# Tuning an antibody Fv against a DUF3052 protein

The target was a DUF3052 domain-containing protein from Actinomycetota.

Target sequence: MTAGYSGTPLFKKLGVKAEHRLVLLHAPSGWEVPELPDGVRVLRRGMAGDVIVAFYKEHKALVKDAPKFTALAPGCALWIAWPRKAGGHVSDIAEQDLRDLLLPTGLVDVKVAALDDDWSGLKFLWRKGS

Starting binder, with VH and VL each numbered sequentially: VH: EVQLVESGGGLVQPGGSLRLSCAASGFTFDDYDMNWVRQAPGKGLEWVSWIYDSGDSTYYADSVKGRFTISRDNAKNSLSLQMNSLRDEDTAVYYCAREELSYLYPTPAVWGQGTTVTVSS VL: DIQMTQSPSSVSASVGDRVTITCRASQGIGIDLAWYQQKPGKAPKFLIYAANNLQSGVPSRFSGSGSGTDFTLTISSLQPEDFATYYCLQDEVIPLTFGGGTKVEIK

Here is the predicted structure of the unmutated complex.
């Protein structure tokens, strides 16, 4: 039997809801979130999103961009995506690198997931009470 | 100070090609996303293309998709627009424009003076 | 694509007049709207981002308002240097789209 549709749709895994602004930063060509709820806006620029997925292949690029995430609105879910080793990818980014870089800013990791065969994701939110 | 200087415009026949360049100075070029915007004679502004600060992703207006290629050389502080299969309607002044370093609401903010492309038989 | 409808296409005004220019988006864009000024033969000059935020160095007689689909640019007391064409831009989604422009002319 199939693993079932318990394979949560990507939009739900990311926390994308109707009328959300979904920002996809540095996404691979043709990469998209299928089956988006009604009224979702897909943006390619800026930090004014309800859910942001930012893709990085190299540690240096992640370090350069990390200060930009200080502009996230309260309640924004930030996913940092990096290449999966299980998908056969080579990358100088490890999951702990994301925490080392972002926890000092006040963002906290809350969830790790495979976004697809090629990308792992780690979800960050602003620390409560900030 | 901050400067963007476009070059490479000229007269070209339909079906021809041109490569526009934009030389950037006075700021850290690889911190900024970049745009090309054009304006036909007597007409309004039309967005053409956009490229991330890293150059890893690019986007185009439908009117130029498949014919124009935006690129950047961050080591040389240079933005380029390769224009192929030119048409009469591509006649315009072409501006390069730097996004403002606003993480929340990025907007084309700093503009060059433009370079003129004329596509005519 | 999001269509930006700008009105009026032109307005004749005198120095000191209050001028209001409108911009309507074909679908909601939140506050992702910018305003530009352009004089003949010159590059556009950036005035306002995120609907109502004046860029540094822009005179306080300029103001922007609106959200969703309906936006305005107001010049509270028109000055000689304000005679120009004004454009709105939605920059929420790609493709970025400009309004058709409003020419402010000497009466």
């Amino acid at each position: 039997m199939t693993a079932g549709y318990s394979g949560t749709p990507l939009f739900k895994k990311l926390g994308v809801k109707a009328e959300h602004r979904l920002v996809l930063l540095h996404a691979p060509s043709g990469w998209e979130v299928p089956e988006l709820p009604d009224g979702v806006r897909v943006l390619r620029r800026g930090m004014a999103g309800d859910v942001i997925v930012a893709f990085y292949k190299e540690h240096k690029a992640l370090v350069k961009d990390a200060p930009k995430f200080t502009a996230l609105a309260p309640g924004c879910a930030l996913w940092i995506a990096w290449p999966r080793k299980a998908g056969g990818h080579v990358s100088d980014i490890a999951e702990q690198d994301l925490r080392d870089l972002l926890l000092p800013t006040g963002l906290v990791d809350v969830k790790v997931a495979a976004l697809d065969d090629d990308w792992s994701g780690l979800k960050f939110l602003w620390r409560k009470g900030s | 100070e901050v400067q963007l200087v476009e070059s490479g415009g000229g007269l070209v026949q339909p079906g021809g090609s041109l490569r526009l360049s934009c030389a950037a100075s006075g700021f850290t070029f690889d911190d900024y996303d970049m745009n090309w915007v054009r304006q036909a004679p007597g007409k309004g502004l039309e967005w053409v293309s956009w490229i991330y600060d890293s150059g890893d992703s690019t986007y185009y207006a439908d009117s130029v998709k498949g014919r124009f290629t935006i690129s950047r050389d961050n080591a040389k502080n240079s933005l380029s627009l390769q224009m192929n299969s030119l048409r009469d309607e591509d006649t315009a002044v072409y501006y390069c424009a730097r996004e403002e370093l606003s993480y929340l609401y990025p907007t084309p903010a700093v503009w060059g003076q433009g370079t003129t492309v004329t596509v005519s038989s | 694509d999001i269509q930006m409808t700008q009105s009026p296409s032109s307005v004749s005004a005198s120095v000191g007049d209050r001028v209001t220019i409108t911009c309507r988006a074909s679908q909601g864009i939140g506050i992702d709207l910018a305003w530009y000024q352009q004089k003949p033969g010159k590059a556009p000059k950036f005035l306002i981002y995120a609907a109502n935020n004046l860029q540094s160095g822009v005179p306080s007689r300029f103001s922007g308002s609106g959200s969703g689909t309906d936006f305005t640019l107001t010049i509270s007391s028109l000055q000689p240097e304000d005679f120009a064409t004004y454009y709105c831009l939605q920059d929420e989604v790609i493709p970025l789209t400009f309004g058709g422009g409003t020419k402010v002319e000497i009466k």

Nothing was tested at the bench; every structure and effect on binding was a computed prediction.

## 1. VH Y52->F, E99->Y and P106->Y

VH Y52 hydrogen-bonded to the target backbone at L24, H26 and R44. VH E99 formed a salt bridge with target R45, which the backbone of VH P106 also held. Versus the running best, this candidate was predicted to bind far more weakly.

No reliable pose emerged. Losing the tyrosine hydroxyl or the charge facing R45 could each have hurt.

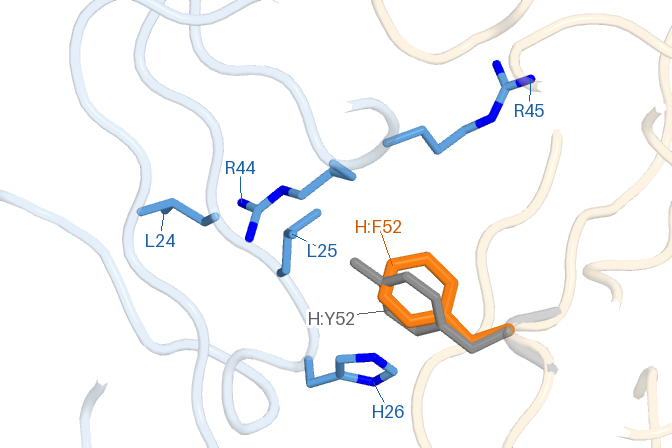
VH Y52->F overlaid on the earlier pose, with the old side chain gray, the new one orange, and target L24, L25, H26, R44 and R45 blue. Dashes in these pictures mark polar contacts in a single prediction; a bond that most other predictions lack is treated as absent in the text.

## 2. VH L104->P and P106->Q

VH L104 rested against target M47 and A48, and VH P106 against R45 and G46. With these mutations, the modelled hold on the target loosened sharply.

The binder's placement was uncertain. Moving a proline changes where a backbone is constrained, which may have distorted CDR-H3.

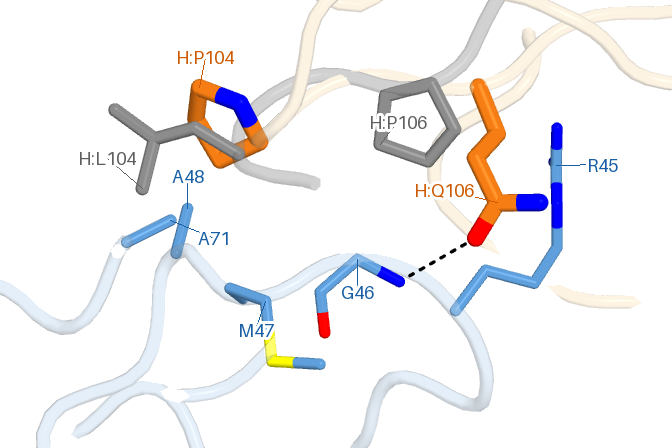
VH L104->P and P106->Q beside target R45, G46, M47 and A48.

## 3. VH D53->Y and VL L96->I

VH D53 paired with target K64 and K68, close to acidic D65, while VL L96 touched target R45. The computed verdict was severe impairment.

No new contacts could be trusted. Giving up the salt bridges perhaps cost more than escaping D65's repulsion gained, though the VL mutation may have contributed.

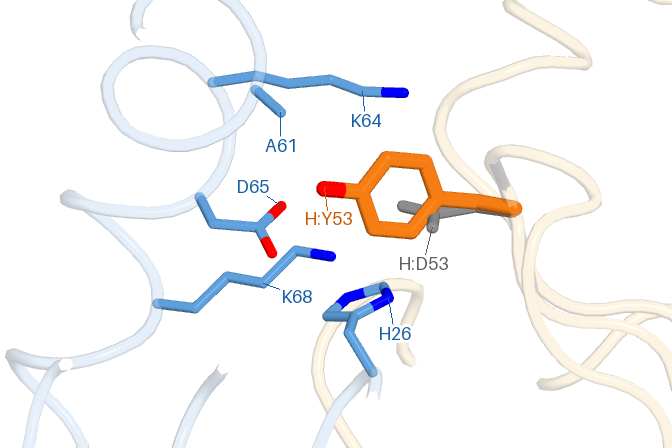
VH D53->Y overlaid on the earlier pose, near target K64, D65 and K68.

## 4. VH D30->S and L104->F

The backbone of VH D30 hydrogen-bonded to target K64, and VH L104 lay against target M47 and A48. This variant was expected to be a much weaker binder than the running best.

The complex was poorly defined. Phenylalanine may have been too broad for that spot, but its effect was not isolated.

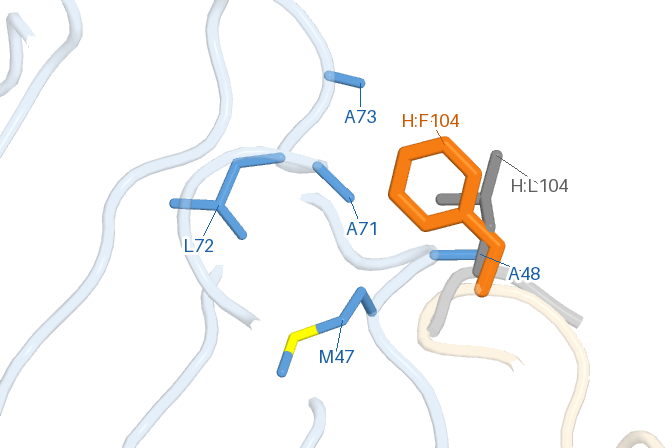
VH L104->F among target M47, A48 and A71.

## 5. VH D31->W and VL G28->E

VH D31 only grazed target K64, while the backbone of VL G28 bonded to target R41. The predicted grip became far looser.

Without a dependable pose, the cause stayed open: tryptophan adds bulk, and replacing glycine restricts a loop's shapes.

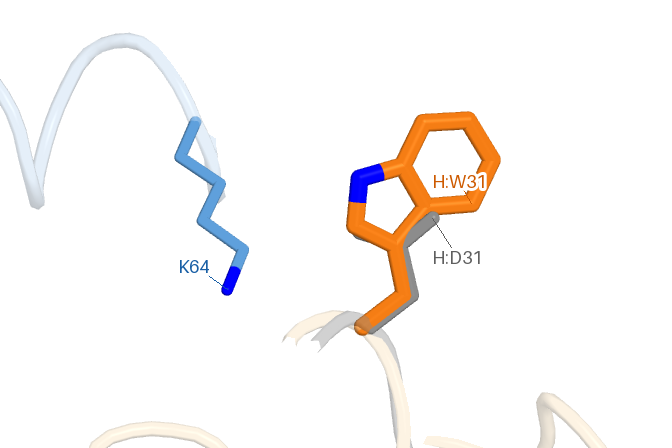
VH D31->W overlaid on the earlier pose, beside target K64.

## 6. VL G28->Y and D32->E

In CDR-L1, VL G28 bonded to target R41, and VL D32 formed a salt bridge with target R21. The forecast for binding was a large loss.

No convincing arrangement appeared. Glutamate kept the charge but perhaps overshot R21, or the loop may have needed its glycine.

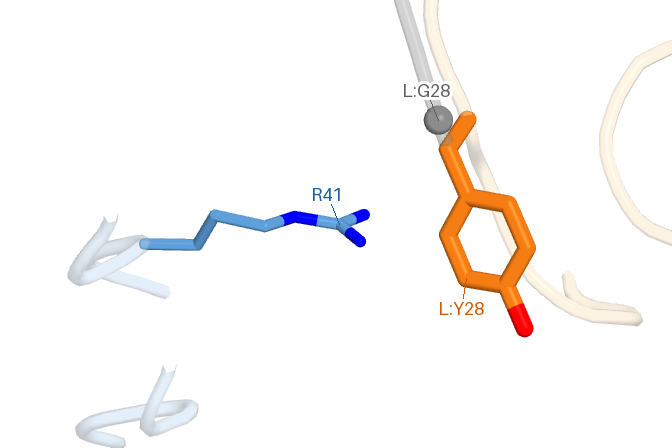
VL G28->Y beside target R41.

## 7. VH Y103->V, VH Y105->V and VL D32->E

VH Y103 leaned on target K68 and A71 and shared a backbone hydrogen bond with M47. VH Y105 touched target A48, and VL D32 paired with target R21. Against the running best, predicted binding was far weaker.

The new contacts were unresolved. Branched valines might have reshaped CDR-H3, although VL D32->E was again a suspect.

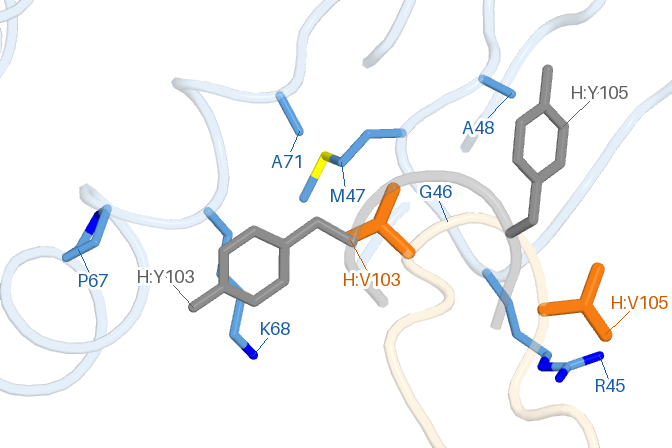
VH Y103->V and Y105->V overlaid on the earlier pose, near target M47, A48, K68 and A71.

## 8. VH Y103->G, L104->P and P106->Q

These CDR-H3 residues spanned the target's R45-to-A48 loop and its helix at K68 and A71. With the mutations, the modelled hold tightened, and all three were carried forward.

VH G103 scarcely reached target A71, but VH P104 bonded backbone to backbone with target M47 and A48. VH Q106 kept the bond to target R45 and added one to the G46 backbone, while VH L101 settled against target K68.

Candidate 2 differed only in retaining VH Y103, so glycine made the difference in this setting, probably by letting the loop bend to accommodate its new residues.

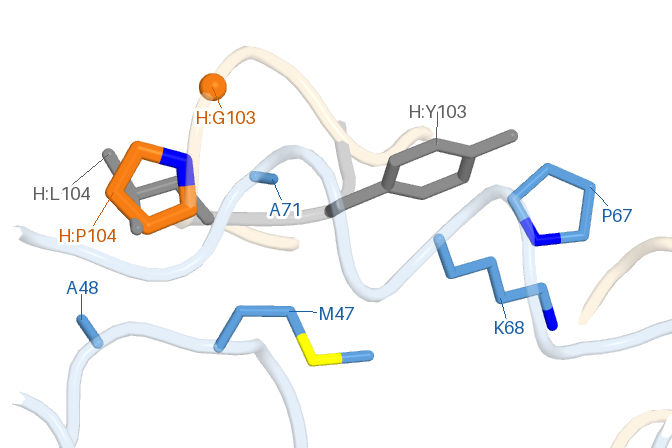
VH Y103->G and L104->P near target M47, A48, K68 and A71.

## 9. VH G103->Y, P104->L and Q106->L

VH G103 skimmed target A71, while VH P104 and Q106 hydrogen-bonded along the target loop. The computed verdict was a steep decline.

No trustworthy pose remained. This was the starting sequence with leucine at VH 106, which offered neither proline's rigidity nor glutamine's polar tip, a plausible handicap.

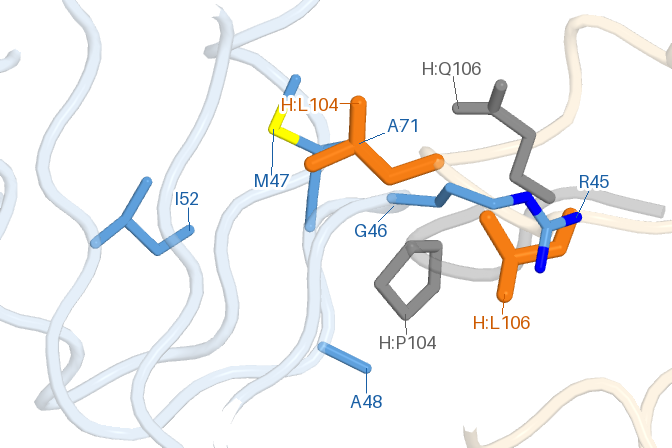
VH P104->L and Q106->L overlaid on the earlier pose, along target R45, G46, M47 and A48.

## 10. VH G103->S and VL D32->K

VH G103 hardly met target A71, whereas VL D32 held a salt bridge to target R21. Versus the running best, this was predicted to be much the weaker binder.

The binder shifted, and neither new residue kept a steady contact. VH Y52 lost its packing against target L25, and VH D53 and L101 lost their interactions with target K68. Repulsion between lysine and R21 was a likely cause, though serine may also have strained CDR-H3.

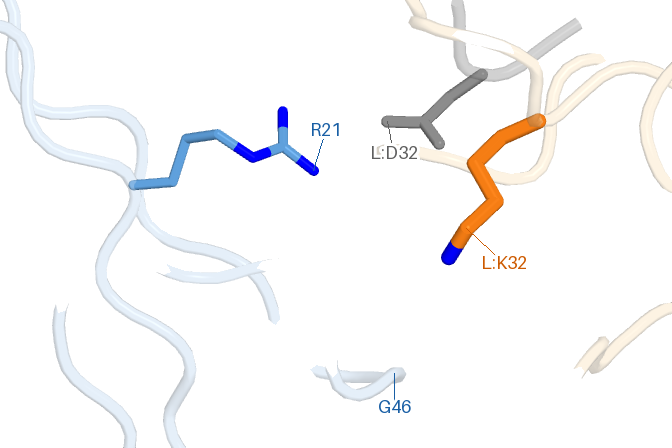
VL D32->K with target R21 and G46.

## 11. VH D30->S and D53->S

Both aspartates engaged target K64, and VH D53 also reached target K68. With serines there, the expected grip slackened greatly.

The binder could not be placed reliably. As in candidate 3, removing negative charge opposite the lysines seemed a reasonable explanation.

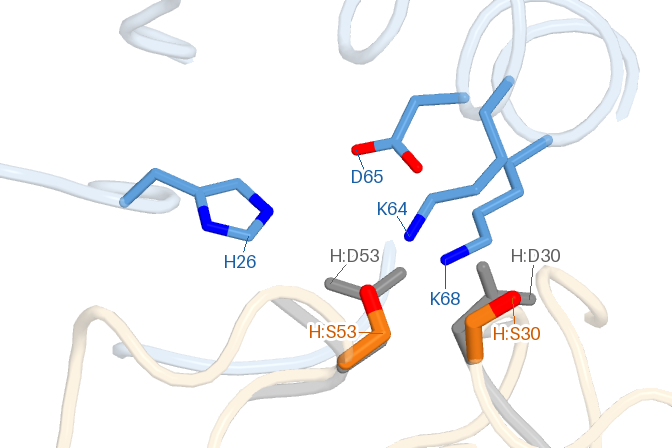
VH D30->S and D53->S overlaid on the earlier pose, near target K64, D65 and K68.

## 12. VH S54->Q and Y105->W

VH S54 brushed target H26 and K64, and VH Y105 sat against target A48. The prediction was a major impairment of binding.

There was no credible pose to inspect. Both side chains grew, so crowding was possible.

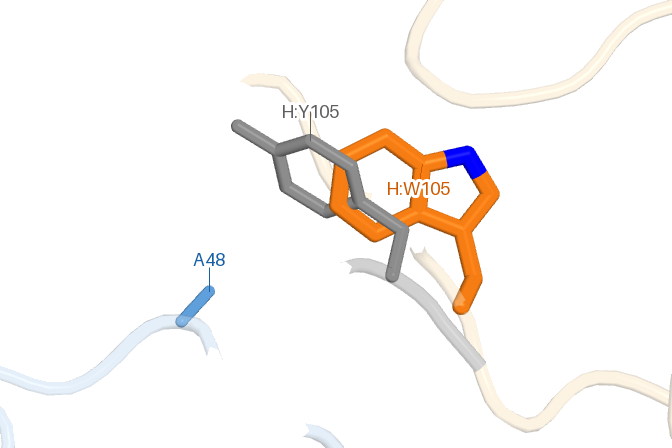
VH Y105->W overlaid on the earlier pose, beside target A48.

## 13. VH D30->Y and VL G30->L

VH D30 held target K64 through its backbone, and VL G30 had no lasting target contact. This variant was predicted to bind more strongly than the running best, and replaced it.

VH Y30 kept the bond and also lay against K64, while VL L30 met target R21. VH P104 lost its backbone bond to target A48. Lysine and arginine have long hydrocarbon stems, and covering either may have supplied the gain.

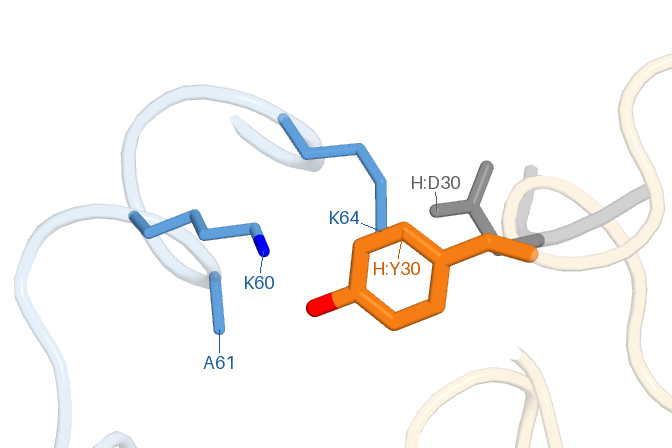
VH D30->Y near target K60, A61 and K64.

## 14. VH T58->S and VL D91->E

VH T58 made no consistent contact, and the backbone of VL D91 bonded to target R45. With this pair, the computed hold tightened, and both mutations were kept.

Neither position changed its contacts, but VH P104 regained its bond to target A48. A subtle adjustment of fit was possible; the contacts did not reveal which mutation helped.

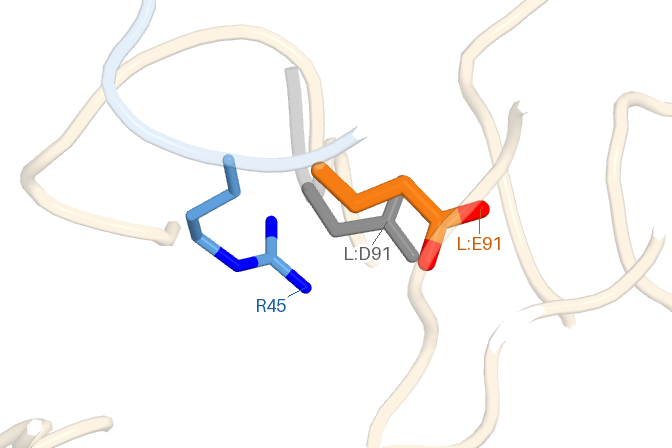
VL D91->E beside target R45.

## 15. VH P104->K, VL L30->G and VL E92->D

VH P104 held target M47 and A48, and VL L30 covered target R21. VL E92 paired with target R21 and R41 and touched L43. The predicted verdict was essentially no change, so the running best stayed.

VH K104 preserved proline's contacts, suggesting the ring was dispensable. VL D92 kept the salt bridges but no longer reached L43. VL G30 left R21, and VL G28 and V93 lost contacts with R41. A new salt bridge from VL E91 to target R45 may have offset those losses.

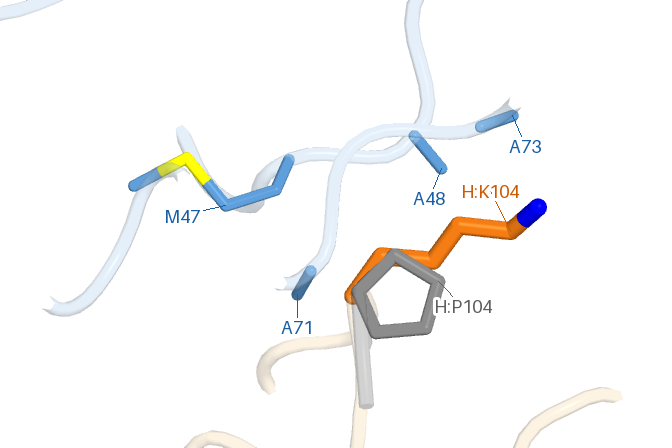
VH P104->K among target M47, A48, A71 and A73.

## The final design and what the target wants

Candidate 14 was best overall, predicted to bind far better than the start. It carried VH D30->Y, T58->S, Y103->G, L104->P and P106->Q, plus VL G30->L and D91->E.

Final sequence: VH: EVQLVESGGGLVQPGGSLRLSCAASGFTFYDYDMNWVRQAPGKGLEWVSWIYDSGDSSYYADSVKGRFTISRDNAKNSLSLQMNSLRDEDTAVYYCAREELSGPYQTPAVWGQGTTVTVSS VL: DIQMTQSPSSVSASVGDRVTITCRASQGILIDLAWYQQKPGKAPKFLIYAANNLQSGVPSRFSGSGSGTDFTLTISSLQPEDFATYYCLQEEVIPLTFGGGTKVEIK

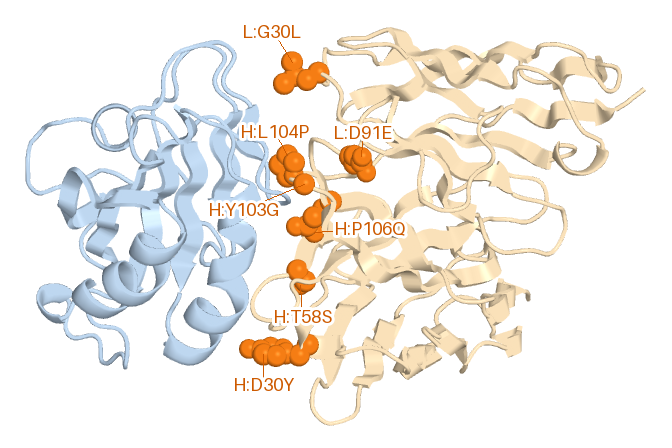
The final complex, with the target pale blue, the binder pale orange and the mutated side chains as orange spheres.

The predictions favored acids facing the target's basic residues: VH D53 at K64 and K68, VH E99 at R45, VL D32 at R21, and VL E92 at R21 and R41. Beside these, they favored aromatic or aliphatic cover, with VH Y30 on target K64 and VL L30 on target R21.

They also favored hydrogen bonds to the target's backbone, from tyrosine at VH 52, glutamine at VH 106 and the main chain at VH 104. Glycine at VH 103 appeared to enable that CDR-H3 fit, with either proline or lysine following it.

Because mutations came in groups, the warnings are tentative. The predictions argued against removing or reversing those acids, lengthening VL D32, replacing VL G28 or VH Y105, and putting large aromatics at VH 31 or 104.